Client: The target is an acyltransferase from Enterobacteriaceae.

Target sequence: MKKIPWLIRALVYKIFLWNMGGVVYLGRPLYLKGLRYIQFGHKFRIYPHARIEVATDARCKFGDNSAIGDNLHLICERRVIIGNDFLCSSNVFISDTDHSFILDDVPFINQPCVSAETIIGNNVFLGKNVVVLAGARLGNNTVVAANAVVKGHFPDNVMIGGIPAKIIRSL

Starting binder: SMKMRMMRMLFRMMDMLLNEFDDIEEKKENGEATKEDMKRLKKVIEMAFILFILLMKLFKEIRREMRRSGMGGGRRR

Backbone model:
């Protein structure tokens, strides 16, 4: 059964990282930085190929009952808060940081990153290949269609989609 | 400490072993696993079990030493 090594990995990681008590299985990750700064709720489950980067003293939280698909890319420089009953499909990107692109005498590569809190409510479903940009806020009971790029604030009980994401309908 | 260094070493060994476990399980799912892969998988599972027991034993010893020193209070936050 392919999940057996994922279950064992979660058990082994808990020996060193007591904050991982709620993690049920952890698929083979690509890169993990700052895992100790993440607050995990109960029944956290994640598929392989995650790239998770949490800065020192950043606040990253998952509520209870998260199920995360293959190839998550999560960047948390300041604050990423995700509520309960989070369902995340494969190839999702979630970030609270962005690169500056001010037109002046400083080339983009030399400009600093800026951070804005990214907050995802309870009972949110992210479709495949969704991008959640810095400062995004998703209300409770929100469905994000596949391939959407989420920027800005969205209320509870909506389905959103597109690039940039817009409300498709109320749920 | 010597016990903490050993703990970290065993964790790295376990991580490598679990990666090999993942690789063989992926081959099985794709129908590409050889007889040698299946023999290796059995050994990998046995070694993972033994290593997990060693990690748990060492962790209990470290906790016991921390309790005796009075360092256990307020831990695990």
């Amino acid at each position: 059964m392919k999940k057996i090594p994922w279950l064992i990995r979660a058990l082994v990681y808990k020996i060193f990282l007591w904050n991982m008590g709620g993690v049920v299985y952890l698929g083979r990750p690509l890169y993990l930085k700052g895992l100790r700064y993440i607050q995990f709720g109960h029944k956290f489950r994640i598929y392989p190929h995650a790239r998770i980067e949490v800065a020192t003293d950043a606040r990253c939280k998952f509520g209870d009952n998260s199920a995360i698909g293959d190839n998550l890319h999560l960047i948390c420089e300041r604050r990423v808060i995700i509520g309960n009953d989070f369902l995340c499909s494969s190839n999702v990107f979630i970030s609270d940081t962005d690169h500056s692109f001010i037109l002046d005498d400083v080339p983009f590569i030399n400009q600093p990153c800026v951070s804005a809190e990214t907050i995802i409510g309870n009972n949110v479903f992210l479709g495949k290949n969704v991008v959640v940009l810095a400062g995004a806020r998703l209300g409770n009971n929100t469905v994000v269609a596949a391939n959407a790029v989420v920027k800005g604030h969205f209320p509870d009980n909506v389905m959103i989609g597109g690039i940039p994401a817009k409300i498709i309908r109320s749920l | 400490s010597m016990k903490m260094r050993m703990m970290r070493m065993l964790f790295r060994m376990m991580d490598m072993l679990l990666n090999e476990f993942d690789d063989i399980e992926e081959k099985k799912e794709n129908g590409e696993a050889t007889k040698e892969d299946m023999k290796r998988l059995k050994k990998v599972i046995e070694m993972a079990f033994i290593l997990f027991i060693l990690l748990m034993k060492l962790f209990k010893e470290i906790r016991r030493e921390m309790r005796r020193s009075g360092m256990g209070g307020g831990r695990r936050r």

Consultant: Every structure and binding outcome discussed here is a computed prediction, not a measurement.

Client: In the binder's first helix, Met14 rests against target Val12. What does p.Met14Leu do?

Consultant: Predicted affinity falls sharply, and the mutant cannot be placed reliably on the target. Branched leucine may fit this interface less easily than flexible methionine. The starting design remains the baseline.

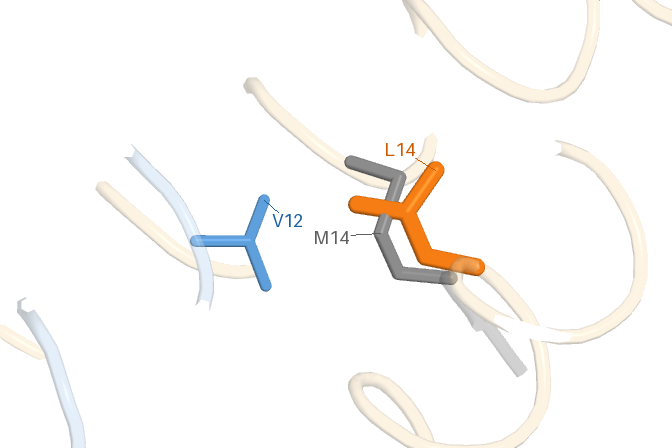
The p.Met14Leu site beside target Val12, with the old side chain gray, the new one orange and the target's residues blue. In every panel, a dashed line is a polar contact in that particular model; some don't hold up in repeat predictions, and the text doesn't count them.

Client: Arg77, in the binder's terminal loop, touches target Trp18. What about reversing its charge with p.Arg77Glu?

Consultant: The ranking is essentially unchanged, so the baseline stays. Glu77 has no lasting target contact, which suggests the tail contributes little.

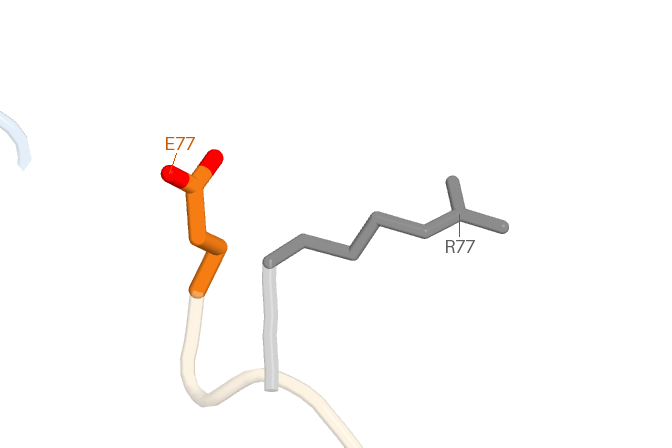
The p.Arg77Glu site, with the old binder overlaid on the new pose and no target residue near enough to draw.

Client: Leu55, in the binder's second helix, only grazes target Val12 and Ile15. How does p.Leu55Ala fare?

Consultant: It ranks higher and becomes the baseline. The binder shifts: Ala55 and Met14 meet target Phe16, and Asp15 hydrogen-bonds to target Tyr13, while Phe11 and Leu18 give up some contacts. Removing bulk probably lets the helices settle more comfortably.

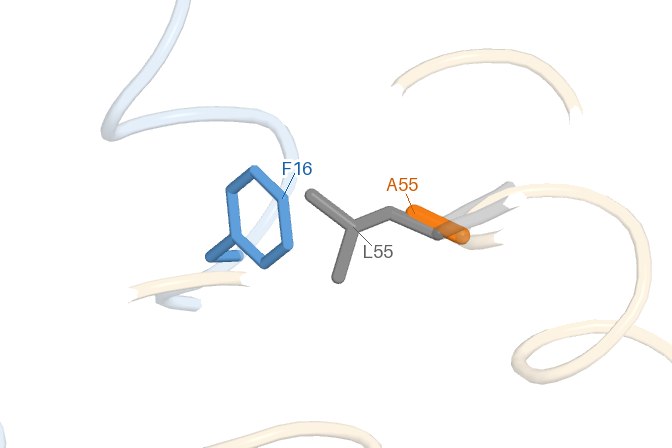
The p.Leu55Ala site beside target Phe16, with the old binder overlaid on the new pose.

Client: Phe21, in the binder's first helix, lies against target Pro5 and Ile8. What happens with p.Phe21Trp?

Consultant: It is expected to hurt here and is not kept. Trp21 additionally reaches target Ile4, and Asp22 hydrogen-bonds to target Trp6, but some packing against target Tyr13 and Phe16 disappears. Gains at one end of the interface may cost more at the other.

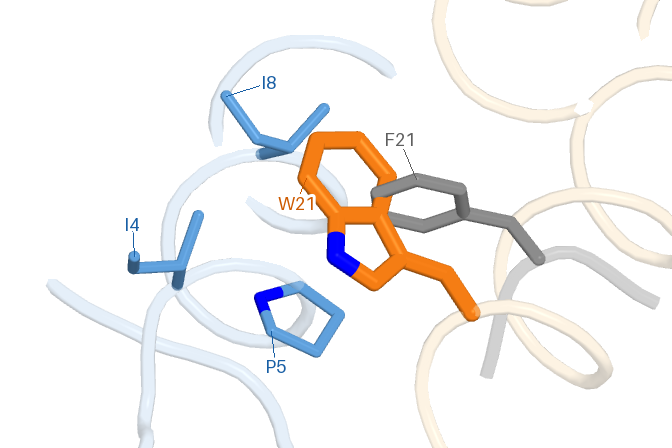
The p.Phe21Trp site with target Ile4, Pro5 and Ile8.

Client: On the same helix, Asn19 hydrogen-bonds to target Arg9 and Arg28. And p.Asn19Glu?

Consultant: This mutant is expected to be a much weaker binder, with no dependable placement, so Asn19 stays. An acid near arginines looks attractive, but glutamate is longer and cannot donate hydrogen bonds, so geometry may outweigh charge.

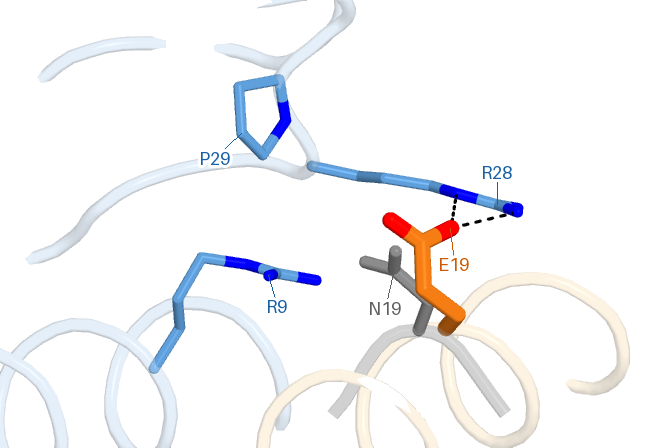
The p.Asn19Glu site with target Arg9, Arg28 and Pro29.

Client: One turn along, Asp23 forms a salt bridge with target Arg28. What follows from p.Asp23Trp?

Consultant: It ranks far lower and is dropped. No trustworthy bound arrangement emerges. The likely cause is losing the charge pair, adding a bulky ring, or both.

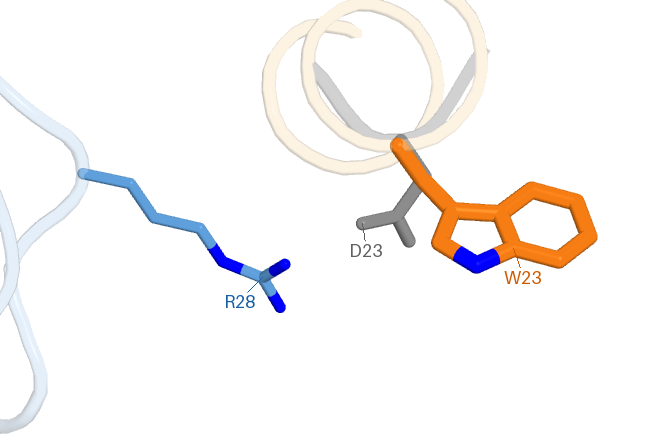
The p.Asp23Trp site beside target Arg28.

Client: Ala48, in the binder's second helix, makes no consistent target contact. Does p.Ala48Ile matter?

Consultant: Predicted affinity rises, making this the baseline. Ile48 only brushes target Ile8, but binder Leu18, Phe21 and Asp22 gain contacts with target Ile8, Ile4 and Pro5, respectively. Some packing at target Tyr13 and Phe16 is lost. The larger side chain may act indirectly, adjusting how the first helix sits.

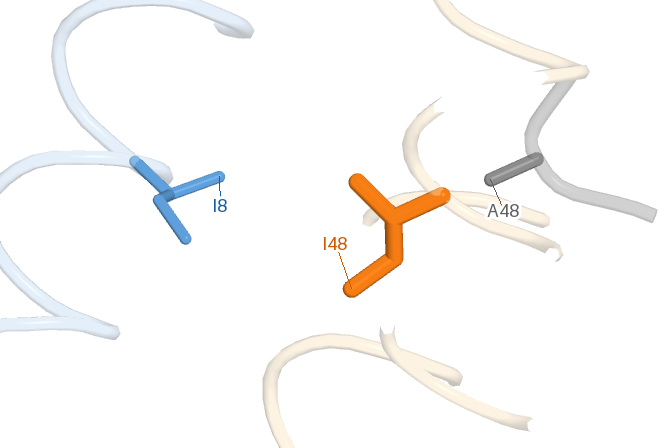
The p.Ala48Ile site beside target Ile8.

Client: Binder Leu18 now nestles among target Ile8, Arg9 and Val12. How about p.Leu18Trp?

Consultant: It is expected to hurt badly, so leucine stays. The mutant's position on the target becomes uncertain, plausibly because this central spot on the first helix has no room for tryptophan.

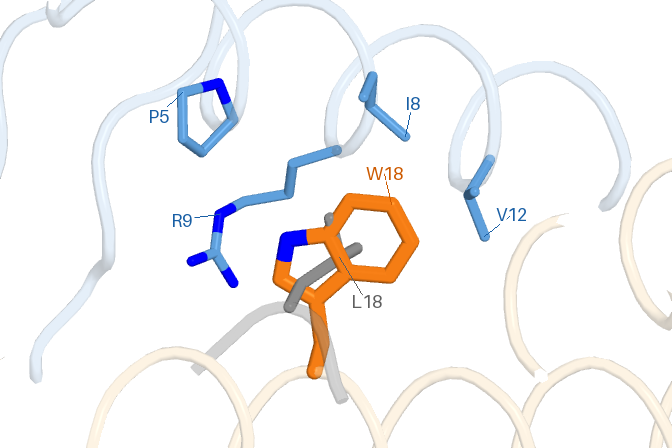
The p.Leu18Trp site with target Pro5, Ile8, Arg9 and Val12.

Client: Binder Phe21 currently covers target Ile4, Pro5 and Ile8. What does p.Phe21Gln give?

Consultant: A design expected to be a weaker binder, which is set aside. Gln21 touches only target Pro5, and Asp22 loses its hydrogen bond to target Trp6. A slimmer, polar side chain probably covers this hydrophobic patch poorly.

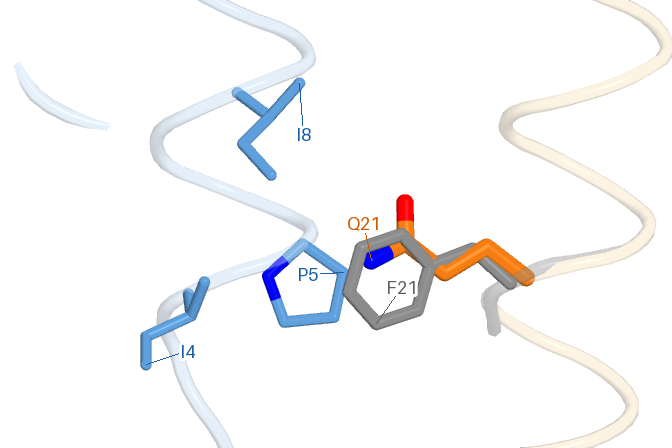
The p.Phe21Gln site with target Ile4, Pro5 and Ile8.

Client: With Phe21 on those same residues, how does p.Phe21Trp compare with the present baseline?

Consultant: It ranks higher and is carried forward. Trp21 keeps those partners, while binder Phe11 gains target Val12 and Glu25 gains target Lys2. This mutation ranks lower with Ala48, and nothing else differs between the two backgrounds, so Ile48 seems to let the binder accommodate the broader ring.

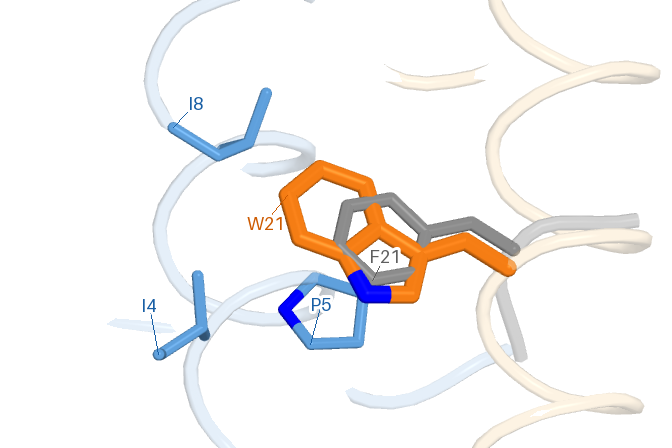
The p.Phe21Trp site with target Ile4, Pro5 and Ile8.

Client: Binder Met14 now contacts target Val12 and Phe16. What does p.Met14Leu do in this setting?

Consultant: Predicted affinity holds about level, and Met14 stays. Leu14 keeps both partners. Given the steep predicted penalty in the starting design, the accumulated mutations appear to make this position more tolerant.

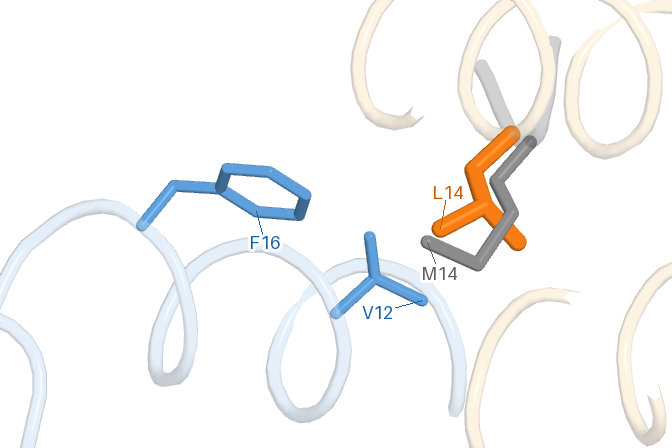
The p.Met14Leu site with target Val12 and Phe16.

Client: Next door, Asp15 hydrogen-bonds to target Tyr13. What about p.Asp15Lys?

Consultant: It ranks about the same and is not adopted. Lys15 leans against target Tyr13 without the hydrogen bond, suggesting that neither that bond nor the negative charge is essential.

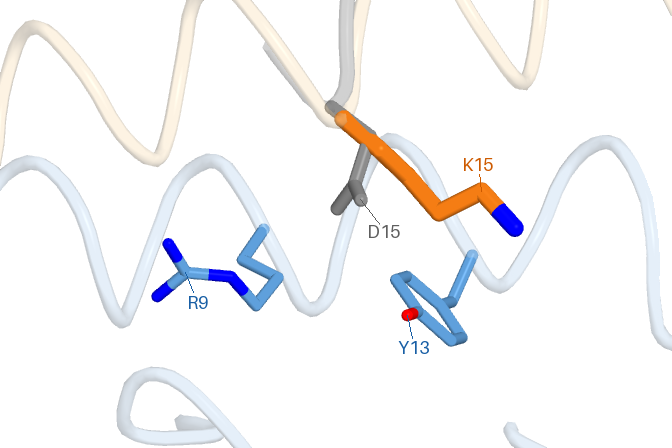
The p.Asp15Lys site with target Arg9 and Tyr13.

Client: Binder Ala55 now makes only glancing contact with target Ile15. How does p.Ala55Met rank?

Consultant: Lower, so alanine remains. Met55 reaches target Ile15 and Phe16, but binder Met14, Asp15 and Leu18 lose contacts with target Phe16, Tyr13 and Val12, respectively. As with leucine, bulk here may keep the first helix from seating well.

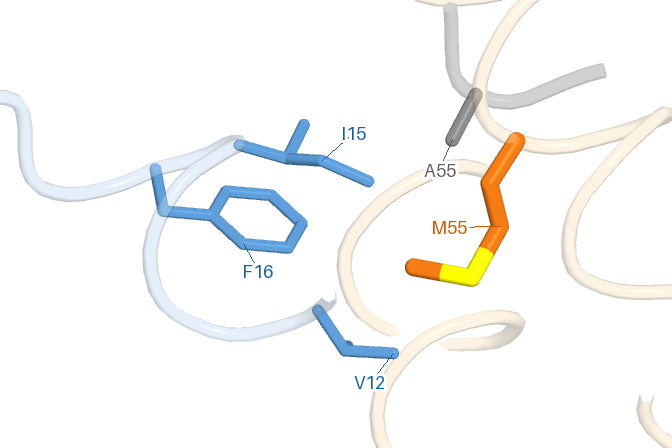
The p.Ala55Met site with target Val12, Ile15 and Phe16.

Client: Its neighbour Met56 sits against target Ile15. And p.Met56Val?

Consultant: It is expected to make little difference, and the baseline stands. Val56 still meets target Ile15, so a shorter hydrophobic side chain seems sufficient.

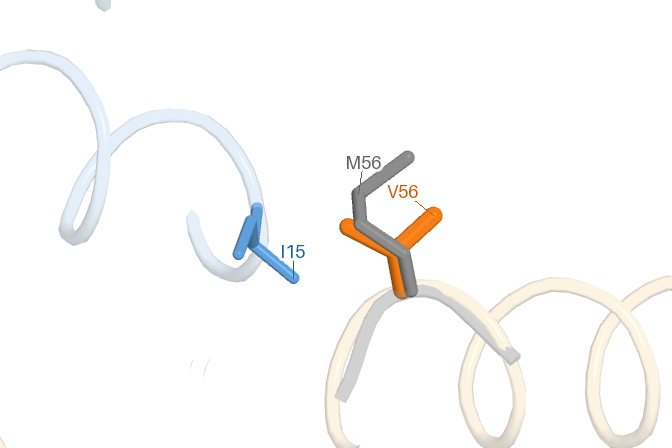
The p.Met56Val site beside target Ile15.

Client: Back at binder Asp15, with its hydrogen bond to target Tyr13, what comes of p.Asp15Tyr?

Consultant: Predicted affinity hardly moves, and aspartate stays. Tyr15 merely skims target Tyr13, and binder Asn19 loses its hydrogen bond to target Arg9. Acidic, basic and aromatic residues all rank alike, so this position looks permissive.

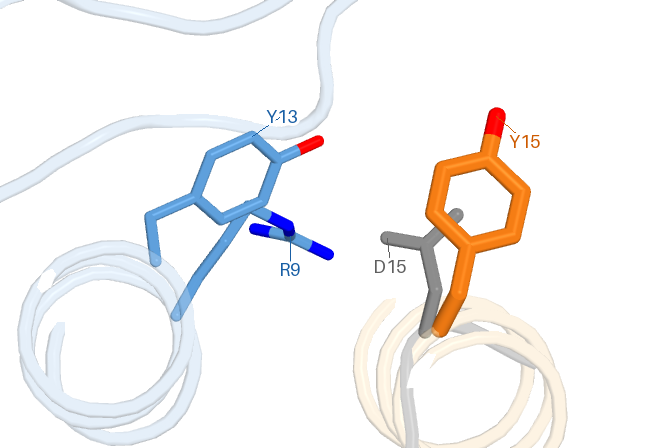
The p.Asp15Tyr site with target Arg9 and Tyr13.

Client: Phe59, in the binder's second helix, lightly touches target Ile15. What is the effect of p.Phe59Lys?

Consultant: It is expected to help and joins the baseline. Lys59 lies along target Ile15 and hydrogen-bonds to its backbone. Binder Ala55 also closes on that residue, while Phe11 loses target Val12. Lysine probably suits this spot by combining a hydrocarbon stem for packing with an amino tip for the backbone carbonyl.

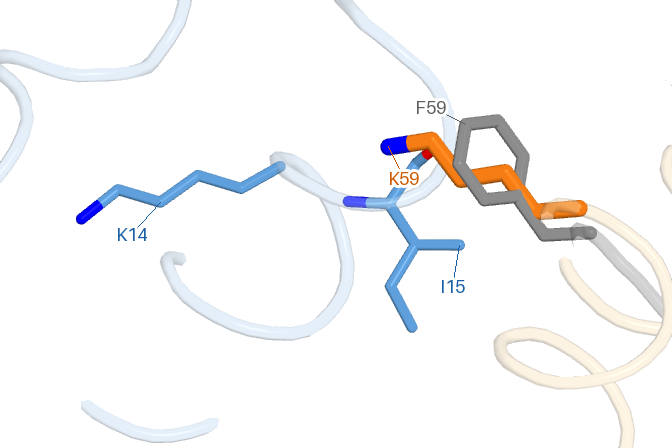
The p.Phe59Lys site with target Lys14 and Ile15.

Client: On the same helix, Phe52 contacts target Leu11, Val12 and Ile15. How does p.Phe52Met do?

Consultant: It ranks roughly level with the baseline, which keeps Phe52. Met52 reaches the same residues, so hydrophobic coverage may matter more than an aromatic ring.

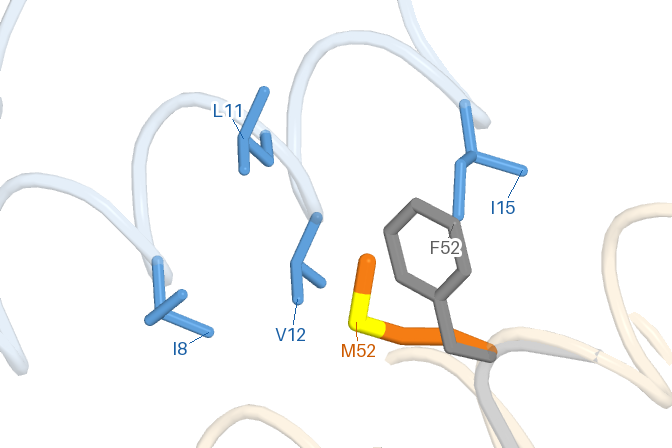
The p.Phe52Met site with target Ile8, Leu11, Val12 and Ile15.

Client: Which design ranks highest overall?

Consultant: The one combining p.Phe21Trp, p.Ala48Ile, p.Leu55Ala and p.Phe59Lys. It is expected to be a much stronger binder than the start, and its interface is predicted with confidence.

Final binder: SMKMRMMRMLFRMMDMLLNEWDDIEEKKENGEATKEDMKRLKKVIEMIFILFILAMKLKKEIRREMRRSGMGGGRRR

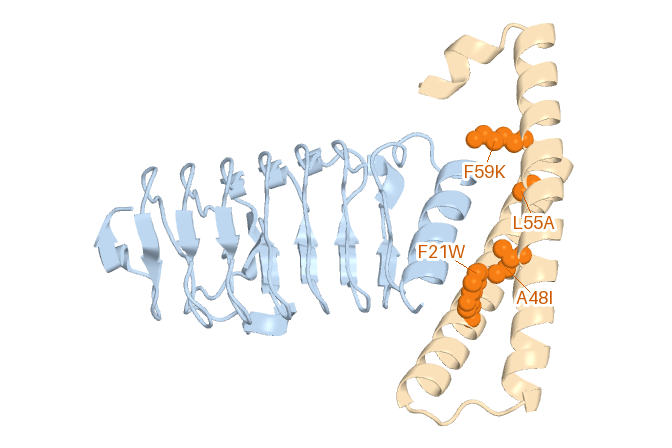
The whole final complex, with the target pale blue, the binder pale orange and side chains that differ from the start as orange spheres.

Client: What does this target want from a binder?

Consultant: The predictions favor hydrophobic coverage of the target's helical face from Ile4 to Phe16. The binder supplies it through Met7, Phe11, Met14, Leu18 and Trp21 on its first helix, and Phe52 and Met56 on its second. Tryptophan at 21 is favored when paired with isoleucine at 48. Position 55 does best small, and lysine at 59 offers both packing and a backbone hydrogen bond.

Alongside that face, the predictions favor keeping binder Asn19 and Asp23 near target Arg28. Binder Asp22 and Glu29 form modelled salt bridges with target Arg9 and Lys2, though no mutant tests them. Binder positions 15 and 77 appear tolerant, and 52 and 56 each accept another hydrophobic residue.

The predictions argue against tryptophan at 18 or 23, glutamate at 19, glutamine at 21 and bulk at 55, while leucine at 14 is tolerated only in the improved background.